# Fitting an antibody Fv to 5-carboxymethyl-2-hydroxymuconate isomerase

The target was 5-carboxymethyl-2-hydroxymuconate isomerase from Alphaproteobacteria. The site was a patch made mostly of loops, mixing charged side chains with small hydrophobic ones and exposed backbone.

Target sequence: MPNVKLYIDDSRYAEARPRISALLPGLRDMLCARLEVDRAACQLAVLPVLALPDQPGINAELHVLPRASRSRDRLEAVAAELRTLLAQDSGLTVAVRIVTLDAATYVALK

Starting Fv: VH: QVQLVQSGAEVKKPGASVKVSCKAFGYNFTLYFIHWVRQAPGQGLEWVGWIKPSSGSTNYAQKFQGRVTMTRDTSISTAYMELSRLRSDDTAVYYCARDLKESDALAIWGQGTMVTVSS VL: DIQMTQSPSSVSASVGDRVTIACRASESINSVLNWYQQRPGKAPQLLIYAASKLASGVPSRFSGSGSGTDFTLTINSLQPEDFATYYCQQYMSLPLTFGGGTKLEIK

Predicted structure:
Amino acid sequence: MPNVKLYIDDSRYAEARPRISALLPGLRDMLCARLEVDRAACQLAVLPVLALPDQPGINAELHVLPRASRSRDRLEAVAAELRTLLAQDSGLTVAVRIVTLDAATYVALK
Amino acid sequence: QVQLVQSGAEVKKPGASVKVSCKAFGYNFTLYFIHWVRQAPGQGLEWVGWIKPSSGSTNYAQKFQGRVTMTRDTSISTAYMELSRLRSDDTAVYYCARDLKESDALAIWGQGTMVTVSS
Amino acid sequence: DIQMTQSPSSVSASVGDRVTIACRASESINSVLNWYQQRPGKAPQLLIYAASKLASGVPSRFSGSGSGTDFTLTINSLQPEDFATYYCQQYMSLPLTFGGGTKLEIK
């Protein structure tokens, strides 16, 4: 974990897809390094969505499990780095949201 | 069978150093943190620190900062903890433990290594 | 540092009893709490993680509850092999810290 979804405005998707696709391996490596997980634990997906034209072109959503090394400051730095990489690559405005899951209620089957 | 096997007991004089090894079996060594926890005779558990085997990144409890060094050799799936400038209150059983994936729950423990520091 | 306080420090009980052990954190740790069992002369074993989830192979007579600052380990129908010391441990922040332990003695 992290579980990462990149919601991209569908009207901009075709134009942005080659560059975002090329960026995905580097995003995974950055997230693995910052969140201290192996590549298999970092799930990334890009999802084209219907969006309003006055909203960010990319809305990045991260779900993470709590760990002592994943302080608020660490997660804020990850969000900032992710936002910068996506914005520089795509030329779109980017919002990033990180949610720490409740370890007691979270269920995943792999 | 997933297990951690530690090096044997050590007797040391004050001021010396000790290096304890922890060899991992039955899983991919680089996927989980290795924690070190000690227990003085008749006392509770005390976290010393952890190492991320894939990168060698470490975090030490402040009490041990400057005296402890944690390393690993991924080619032989082995973690090490070295504690220097030993004193009598370092006498304890030292455990290595593997966490659960992506949590700090210590699921697999080594058998422990007794380190005795005496003059 | 987050301090973990366990009570009682020891408890005597009979086989078949229900035993409850408390753990309190000095600040909220949500549900990021583990419980360990340590039998005399043995390494600790993980019982409960994330406050309430049973570790692999742990009998269902063990259960954990609580969130925030107050947590409880419960053993229903105490068995002779449950004679041990029990530790809580938080993983909300570094350094990881353990409670002082609760020794369970069987009458």
């Amino acid at each position: 974990m992290p579980n990462v979804k990149l919601y991209i405005d569908d009207s901009r998707y075709a134009e942005a897809r080659p560059r975002i696709s090329a960026l995905l391996p580097g995003l995974r490596d950055m997230l693995c390094a910052r969140l201290e997980v192996d590549r298999a634990a970092c799930q990334l997906a890009v999802l084209p969505v219907l969006a309003l034209p006055d909203q960010p072109g990319i809305n990045a959503e991260l779900h993470v499990l709590p760990r002592a090394s994943r302080s608020r400051d660490r997660l804020e730095a990850v969000a900032a780095e992710l936002r910068t990489l996506l914005a520089q690559d795509s030329g779109l405005t980017v919002a990033v949201r990180i949610v720490t899951l409740d370890a007691a209620t979270y269920v995943a089957l792999k | 069978q997933v297990q951690l096997v530690q090096s044997g007991a050590e007797v040391k004089k004050p001021g010396a150093s000790v290096k304890v090894s922890c060899k991992a079996f039955g899983y991919n060594f680089t996927l989980y943190f290795i924690h070190w926890v000690r227990q003085a005779p008749g006392q509770g558990l005390e976290w010393v620190g952890w190492i991320k085997p894939s990168s060698g990144s470490t975090n030490y409890a402040q009490k041990f900062q400057g005296r402890v060094t944690m390393t690993r050799d991924t080619s032989i799936s082995t973690a090490y903890m070295e504690l220097s400038r030993l004193r009598s209150d370092d006498t304890a059983v030292y455990y290595c433990a593997r966490d659960l994936k992506e949590s700090d729950a210590l699921a697999i423990w080594g058998q422990g290594t007794m380190v005795t520091v005496s003059s | 540092d987050i301090q973990m306080t366990q009570s009682p420090s020891s408890v005597s009980a009979s086989v078949g009893d229900r035993v409850t052990i408390a753990c309190r954190a000095s600040e909220s740790i949500n549900s990021v709490l583990n419980w360990y069992q340590q039998r005399p002369g043995k390494a600790p074993q993980l019982l409960i993680y994330a406050a309430s989830k049973l570790a692999s192979g742990v009998p269902s007579r063990f259960s954990g509850s609580g969130s925030g600052t107050d947590f409880t380990l419960t053993i229903n129908s105490l068995q002779p092999e449950d004679f041990a010391t029990y530790y809580c441990q938080q993983y909300m922040s570094l350094p990881l810290t353990f409670g002082g332990g609760t020794k369970l003695e069987i009458k």

All structures and outcomes here were inferred from computational predictions, not measured. HC and LC mark the binder's heavy and light chains, each numbered sequentially. The incumbent is the best design at each point.

## The loops around target Arg67

The first variant combined HC p.Ser103Glu and LC p.Ser93Thr. The HC serine's backbone hydrogen-bonded to target Arg67, while the LC serine grazed target Ala68. The variant was predicted to perform worse than the incumbent, here the starting design. It had no reliable pose, so contacts could not explain the loss.

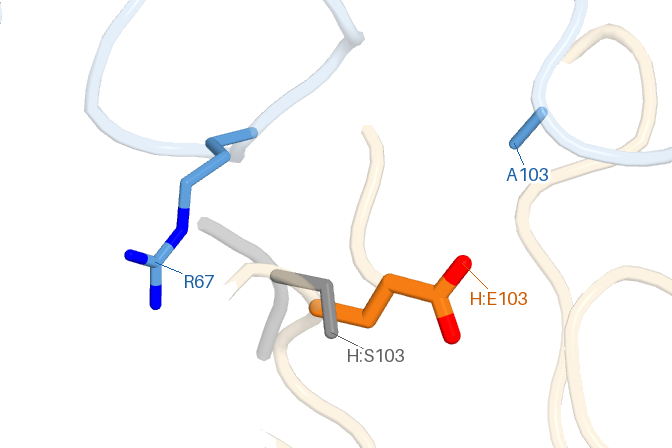
HC p.Ser103Glu, with the old side chain gray, the new one orange, and target Arg67 and Ala103 blue. Throughout, dashed lines are the polar contacts of just the one model drawn; the text counts only contacts that most of the models share.

LC p.Met92Lys changed a CDR-L3 residue that only brushed target Arg67 and Ala68. With it introduced, predicted binding improved, and this became the incumbent. The lysine's contact was just as marginal, leaving the gain unexplained.

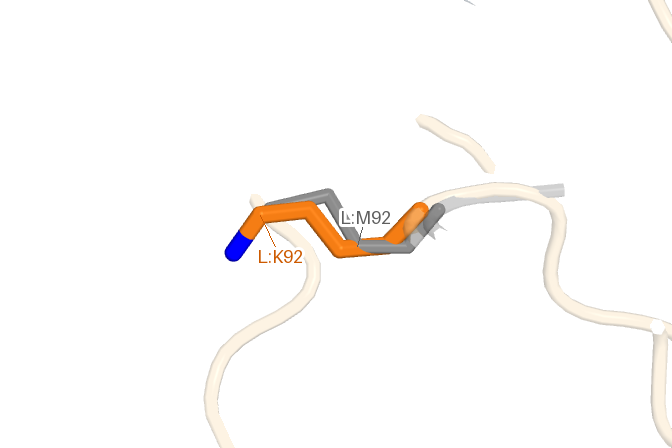
LC p.Met92Lys, with no target residue close enough to draw.

Next came HC p.Leu31Tyr, HC p.Ser103Asp and LC p.Val32Phe. The leucine skimmed target Asp38, the serine bonded to target Arg67, and the valine rested against target Pro66. Relative to the incumbent, modelled binding was far worse. No dependable pose emerged, and the damage could not be assigned to one substitution.

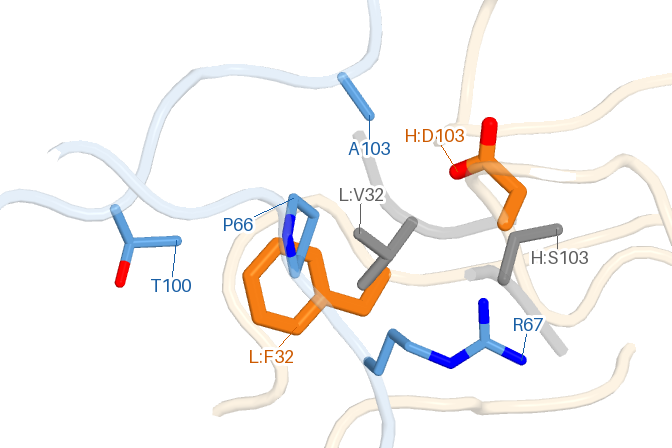
LC p.Val32Phe and HC p.Ser103Asp with target Pro66, Arg67, Thr100 and Ala103.

HC p.Leu31Lys and LC p.Tyr91Trp replaced that same leucine and a tyrosine that shared a backbone hydrogen bond with target Ala68. Predicted engagement was severely impaired. The model could not place the Fv convincingly, and either substitution, or their combination, might have been responsible.

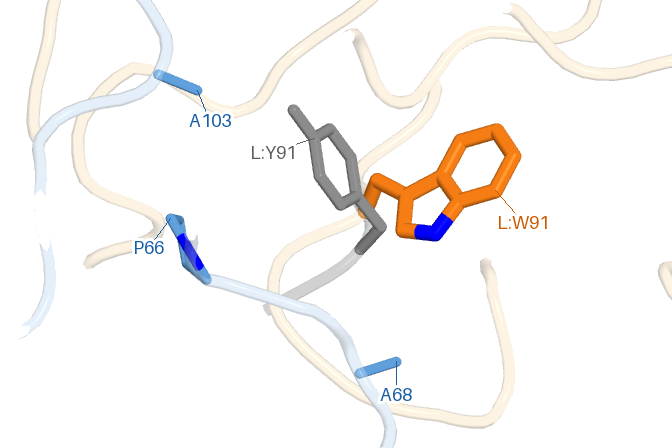
LC p.Tyr91Trp with target Pro66, Ala68 and Ala103.

HC p.Leu31Phe and LC p.Tyr91Arg revisited those positions, joined by HC p.Asp99Glu at a salt bridge to target Arg67. This variant was computed to perform far worse than the incumbent. Its pose was unresolved, so the cause remained open.

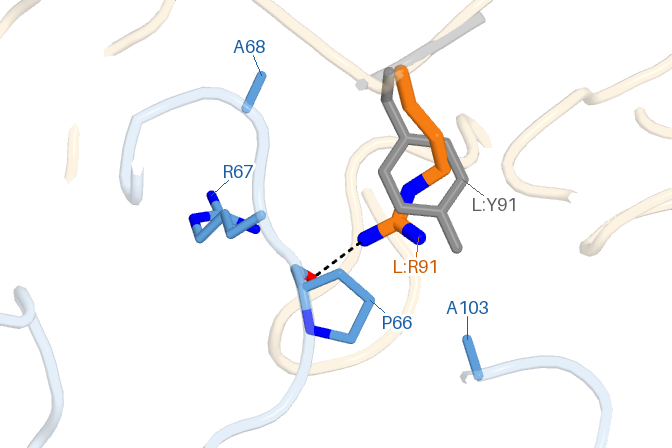
LC p.Tyr91Arg with target Pro66, Arg67, Ala68 and Ala103.

## The light chain and the target's C-terminal loop

LC p.Ser31Glu and LC p.Ser93Leu replaced, respectively, a hydrogen-bond partner of target Asp102 and a faint contact with target Ala68. With both introduced, predicted binding weakened. LC Glu31 sat close to target Asp102, making charge repulsion a plausible cause, although the leucine's effect was not isolated.

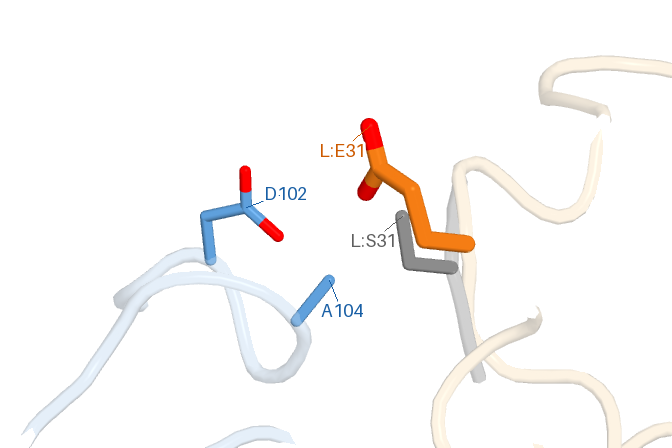
LC p.Ser31Glu with target Asp102 and Ala104.

LC p.Lys53Arg altered a CDR-L2 residue that hydrogen-bonded to the backbone of target Ala103 and Tyr106 and lay against Ala104. Relative to the incumbent, expected binding was about the same, and the substitution was not kept. Arginine reproduced those contacts, suggesting that either long, positive hydrogen-bond donor suited this loop.

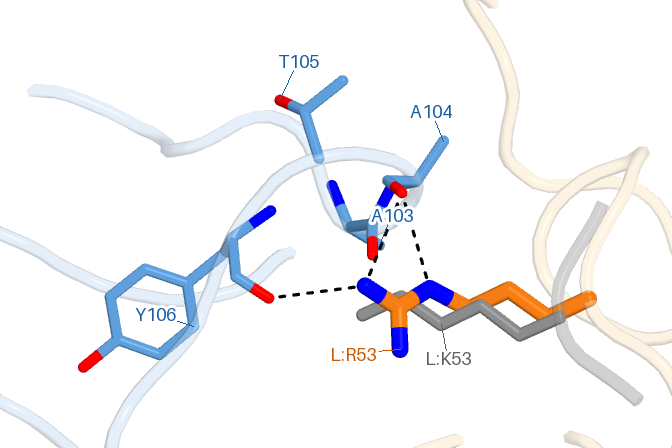
LC p.Lys53Arg with target Ala103, Ala104, Thr105 and Tyr106.

## CDR-H3 and the neighbouring light-chain loops

HC p.Glu102Ser, HC p.Ser103Asp and LC p.Tyr91Lys came together. The glutamate bonded to the backbone of target Met1 and nestled against Met1 and Val37, while the serine and tyrosine used their backbones to hold target Arg67 and Ala68. Modelled engagement was greatly impaired, with no trustworthy pose. Every variant with an acid at HC position 103 had now lost, though always alongside other substitutions.

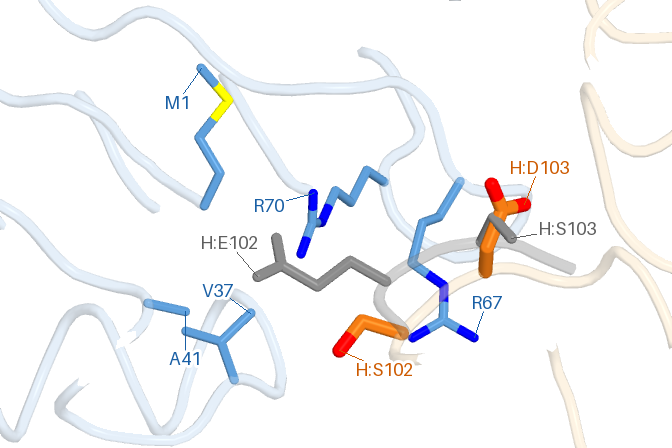
HC p.Glu102Ser and HC p.Ser103Asp laid onto the earlier design's pose, with target Met1, Val37, Ala41, Arg67 and Arg70.

LC p.Ser31His and LC p.Lys53Phe replaced the residues hydrogen-bonding to target Asp102 and to the backbone of target Ala103 and Tyr106. In the prediction, this variant performed far worse than the incumbent. Its placement was uncertain, but a phenylalanine side chain cannot donate lysine's hydrogen bonds, which may have contributed.

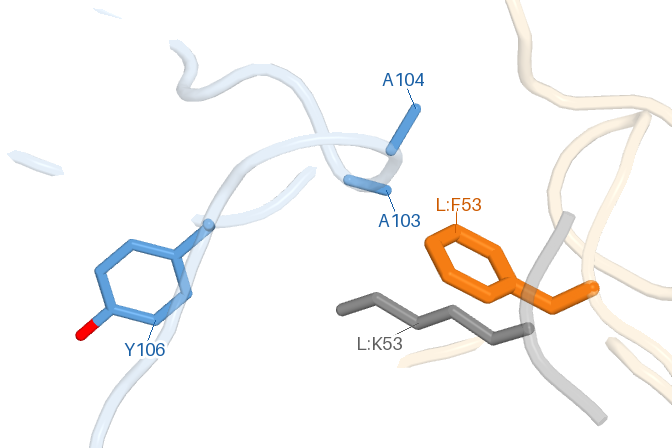
LC p.Lys53Phe with target Ala103, Ala104 and Tyr106.

HC p.Asp104Ile was paired with LC p.Ser52Val. The aspartate formed a salt bridge with target Arg67 and bonded to the backbone of Ala68, whereas the serine scarcely reached target Ala104. With these introduced, computed binding weakened sharply. No reliable pose remained. Removing the carboxylate seemed the likelier cause, since isoleucine could replace neither interaction.

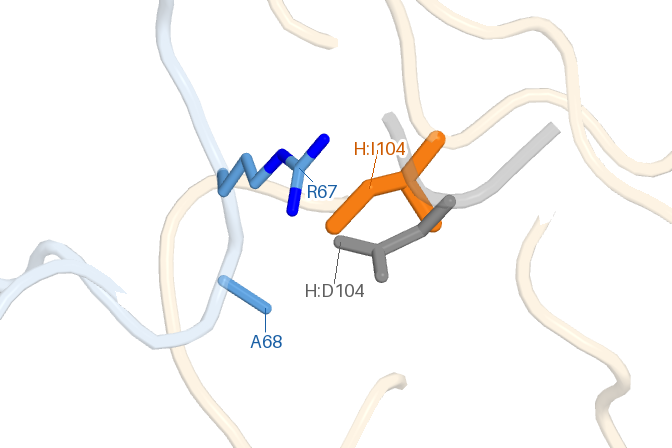
HC p.Asp104Ile with target Arg67 and Ala68.

HC p.Glu102Trp, LC p.Ala50Phe and LC p.Leu96Ile changed the glutamate at target Met1, an alanine against target Ala103, and a leucine grazing target Ala68. Relative to the incumbent, predicted binding was far worse. The large aromatics may have crowded the interface, but there was no credible pose to confirm it.

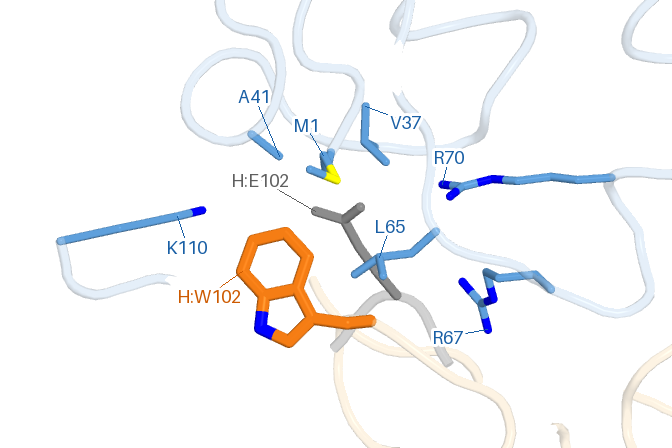
HC p.Glu102Trp laid onto the earlier design's pose, with target residues including Met1, Val37, Leu65 and Lys110.

HC p.Asp99Asn and LC p.Tyr91Trp altered a salt-bridge partner of target Arg67 and the tyrosine bonded to target Ala68. Predicted engagement was greatly enhanced, and both joined LC Lys92 in the incumbent.

LC Trp91 lay against target Pro66 and Ala103, while HC Asn99 only brushed target Arg67. HC Glu102 gained packing with target Leu65, as did HC Asp104 with target Arg67, and HC Ser103 lost its hydrogen bond. The broad indole plausibly suited the proline and alanine surface. Yet the same tryptophan had fared badly with HC p.Leu31Lys, so the accompanying substitution mattered and the credit belonged to the pair.

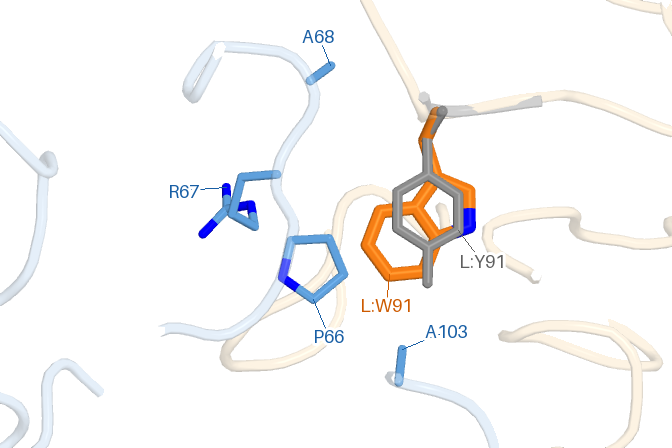
LC p.Tyr91Trp with target Pro66, Arg67, Ala68 and Ala103.

## Target Glu36 and the flanks of the site

HC p.Lys52Leu came with LC p.Ser31Asn. The lysine lay against target Glu36 and bonded to its backbone, while the serine now only skimmed target Asp102 and Ala104. The variant was predicted to perform on par with the incumbent and was set aside.

HC Leu52 kept the packing without the bond, and LC Asn31 hydrogen-bonded to target Asp102. Elsewhere, HC Phe33 and LC Ala50 gained packing, but LC Lys53 lost its bonds to the target backbone. The gains and losses may have cancelled.

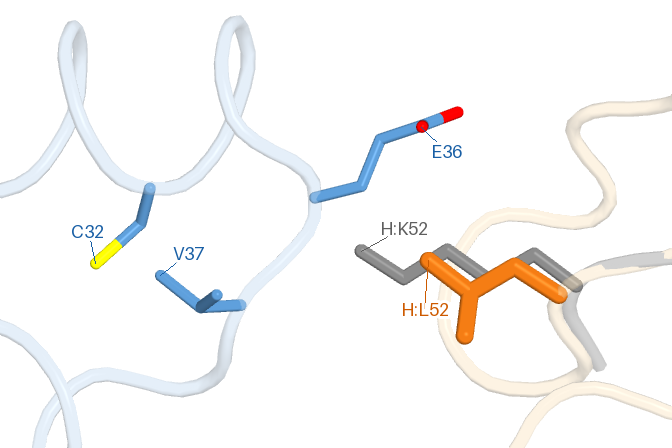
HC p.Lys52Leu with target Cys32, Glu36 and Val37.

HC p.Phe33His, HC p.Trp50Tyr and HC p.Lys52Ser changed a phenylalanine resting on target Glu36, a tryptophan by then without steady contact, and that same lysine. With these introduced, modelled binding improved, and all were carried forward.

HC His33 hydrogen-bonded to target Arg67 and the Glu36 backbone. HC Tyr50 packed against and bonded to target Glu36, which HC Ser52 hardly reached. HC Ser57 also gained a bond to that glutamate, and LC Leu94 a backbone bond to target Ala68. Surrounding an acid with polar donors probably helped, although no substitution was tested alone.

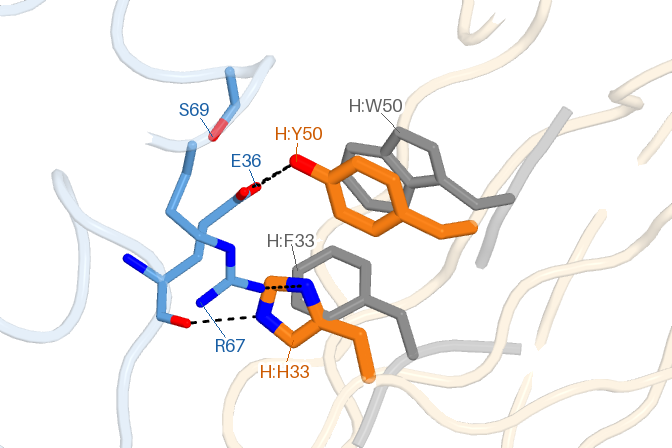
HC p.Phe33His and HC p.Trp50Tyr with target Glu36, Arg67 and Ser69.

HC p.Lys101Glu was combined with LC p.Lys53Arg. The HC lysine, originally salt-bridged to target Asp38, no longer had a stable partner, while the LC lysine still held the backbone of target Ala103 and Tyr106. Expected engagement was enhanced, and both were kept.

HC Glu101 formed a salt bridge with target Lys110, and LC Arg53 preserved the lysine's contacts. Because the arginine alone had been neutral in an earlier background, the charge reversal was the likelier source of the gain.

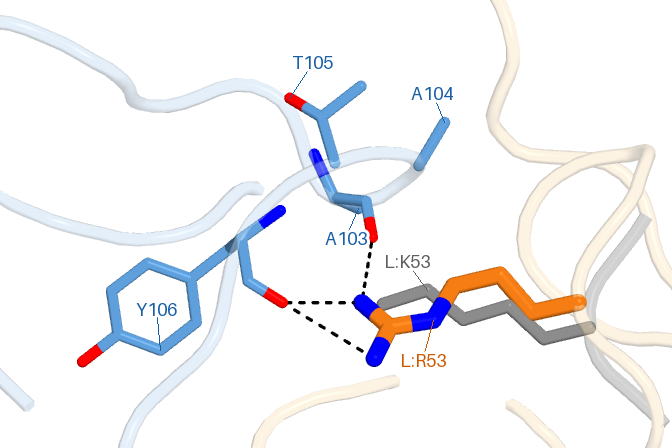
LC p.Lys53Arg with target Ala103, Ala104, Thr105 and Tyr106.

## The whole interface

That variant was the best overall, with a confidently modelled interface and far better predicted binding than the start. It carried HC His33, Tyr50, Ser52, Asn99 and Glu101, plus LC Arg53, Trp91 and Lys92.

Final Fv: VH: QVQLVQSGAEVKKPGASVKVSCKAFGYNFTLYHIHWVRQAPGQGLEWVGYISPSSGSTNYAQKFQGRVTMTRDTSISTAYMELSRLRSDDTAVYYCARNLEESDALAIWGQGTMVTVSS VL: DIQMTQSPSSVSASVGDRVTIACRASESINSVLNWYQQRPGKAPQLLIYAASRLASGVPSRFSGSGSGTDFTLTINSLQPEDFATYYCQQWKSLPLTFGGGTKLEIK

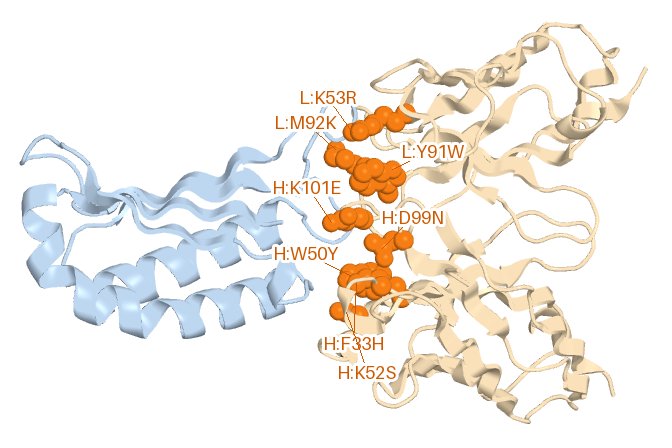
The final complex, with the target pale blue, the binder pale orange, and side chains that differ from the start as orange spheres.

The predictions favored precisely placed acids in CDR-H3: HC Asp104 at target Arg67, HC Glu102 at target Met1 and Lys110, and HC Glu101 also at Lys110. Around target Glu36 they favored hydrogen-bond donors, supplied by HC His33, Tyr50, Ser57 and Asn59.

For target Pro66, Ala103 and Ala104, the preferred surface combined compact LC Val32 and Ala50 with the broad ring of LC Trp91, accompanied by HC Asn99. LC position 53 suited lysine or arginine reaching the target backbone, and LC position 92 favored lysine over methionine for unclear reasons.

The predictions argued against acids at LC position 31 or HC position 103, replacing HC Glu102 or Asp104, phenylalanine at LC positions 32, 50 or 53, and positive charge at LC position 91. Every variant replacing HC Leu31 also lost. These warnings all came from combined substitutions, so each remained tentative for any single position.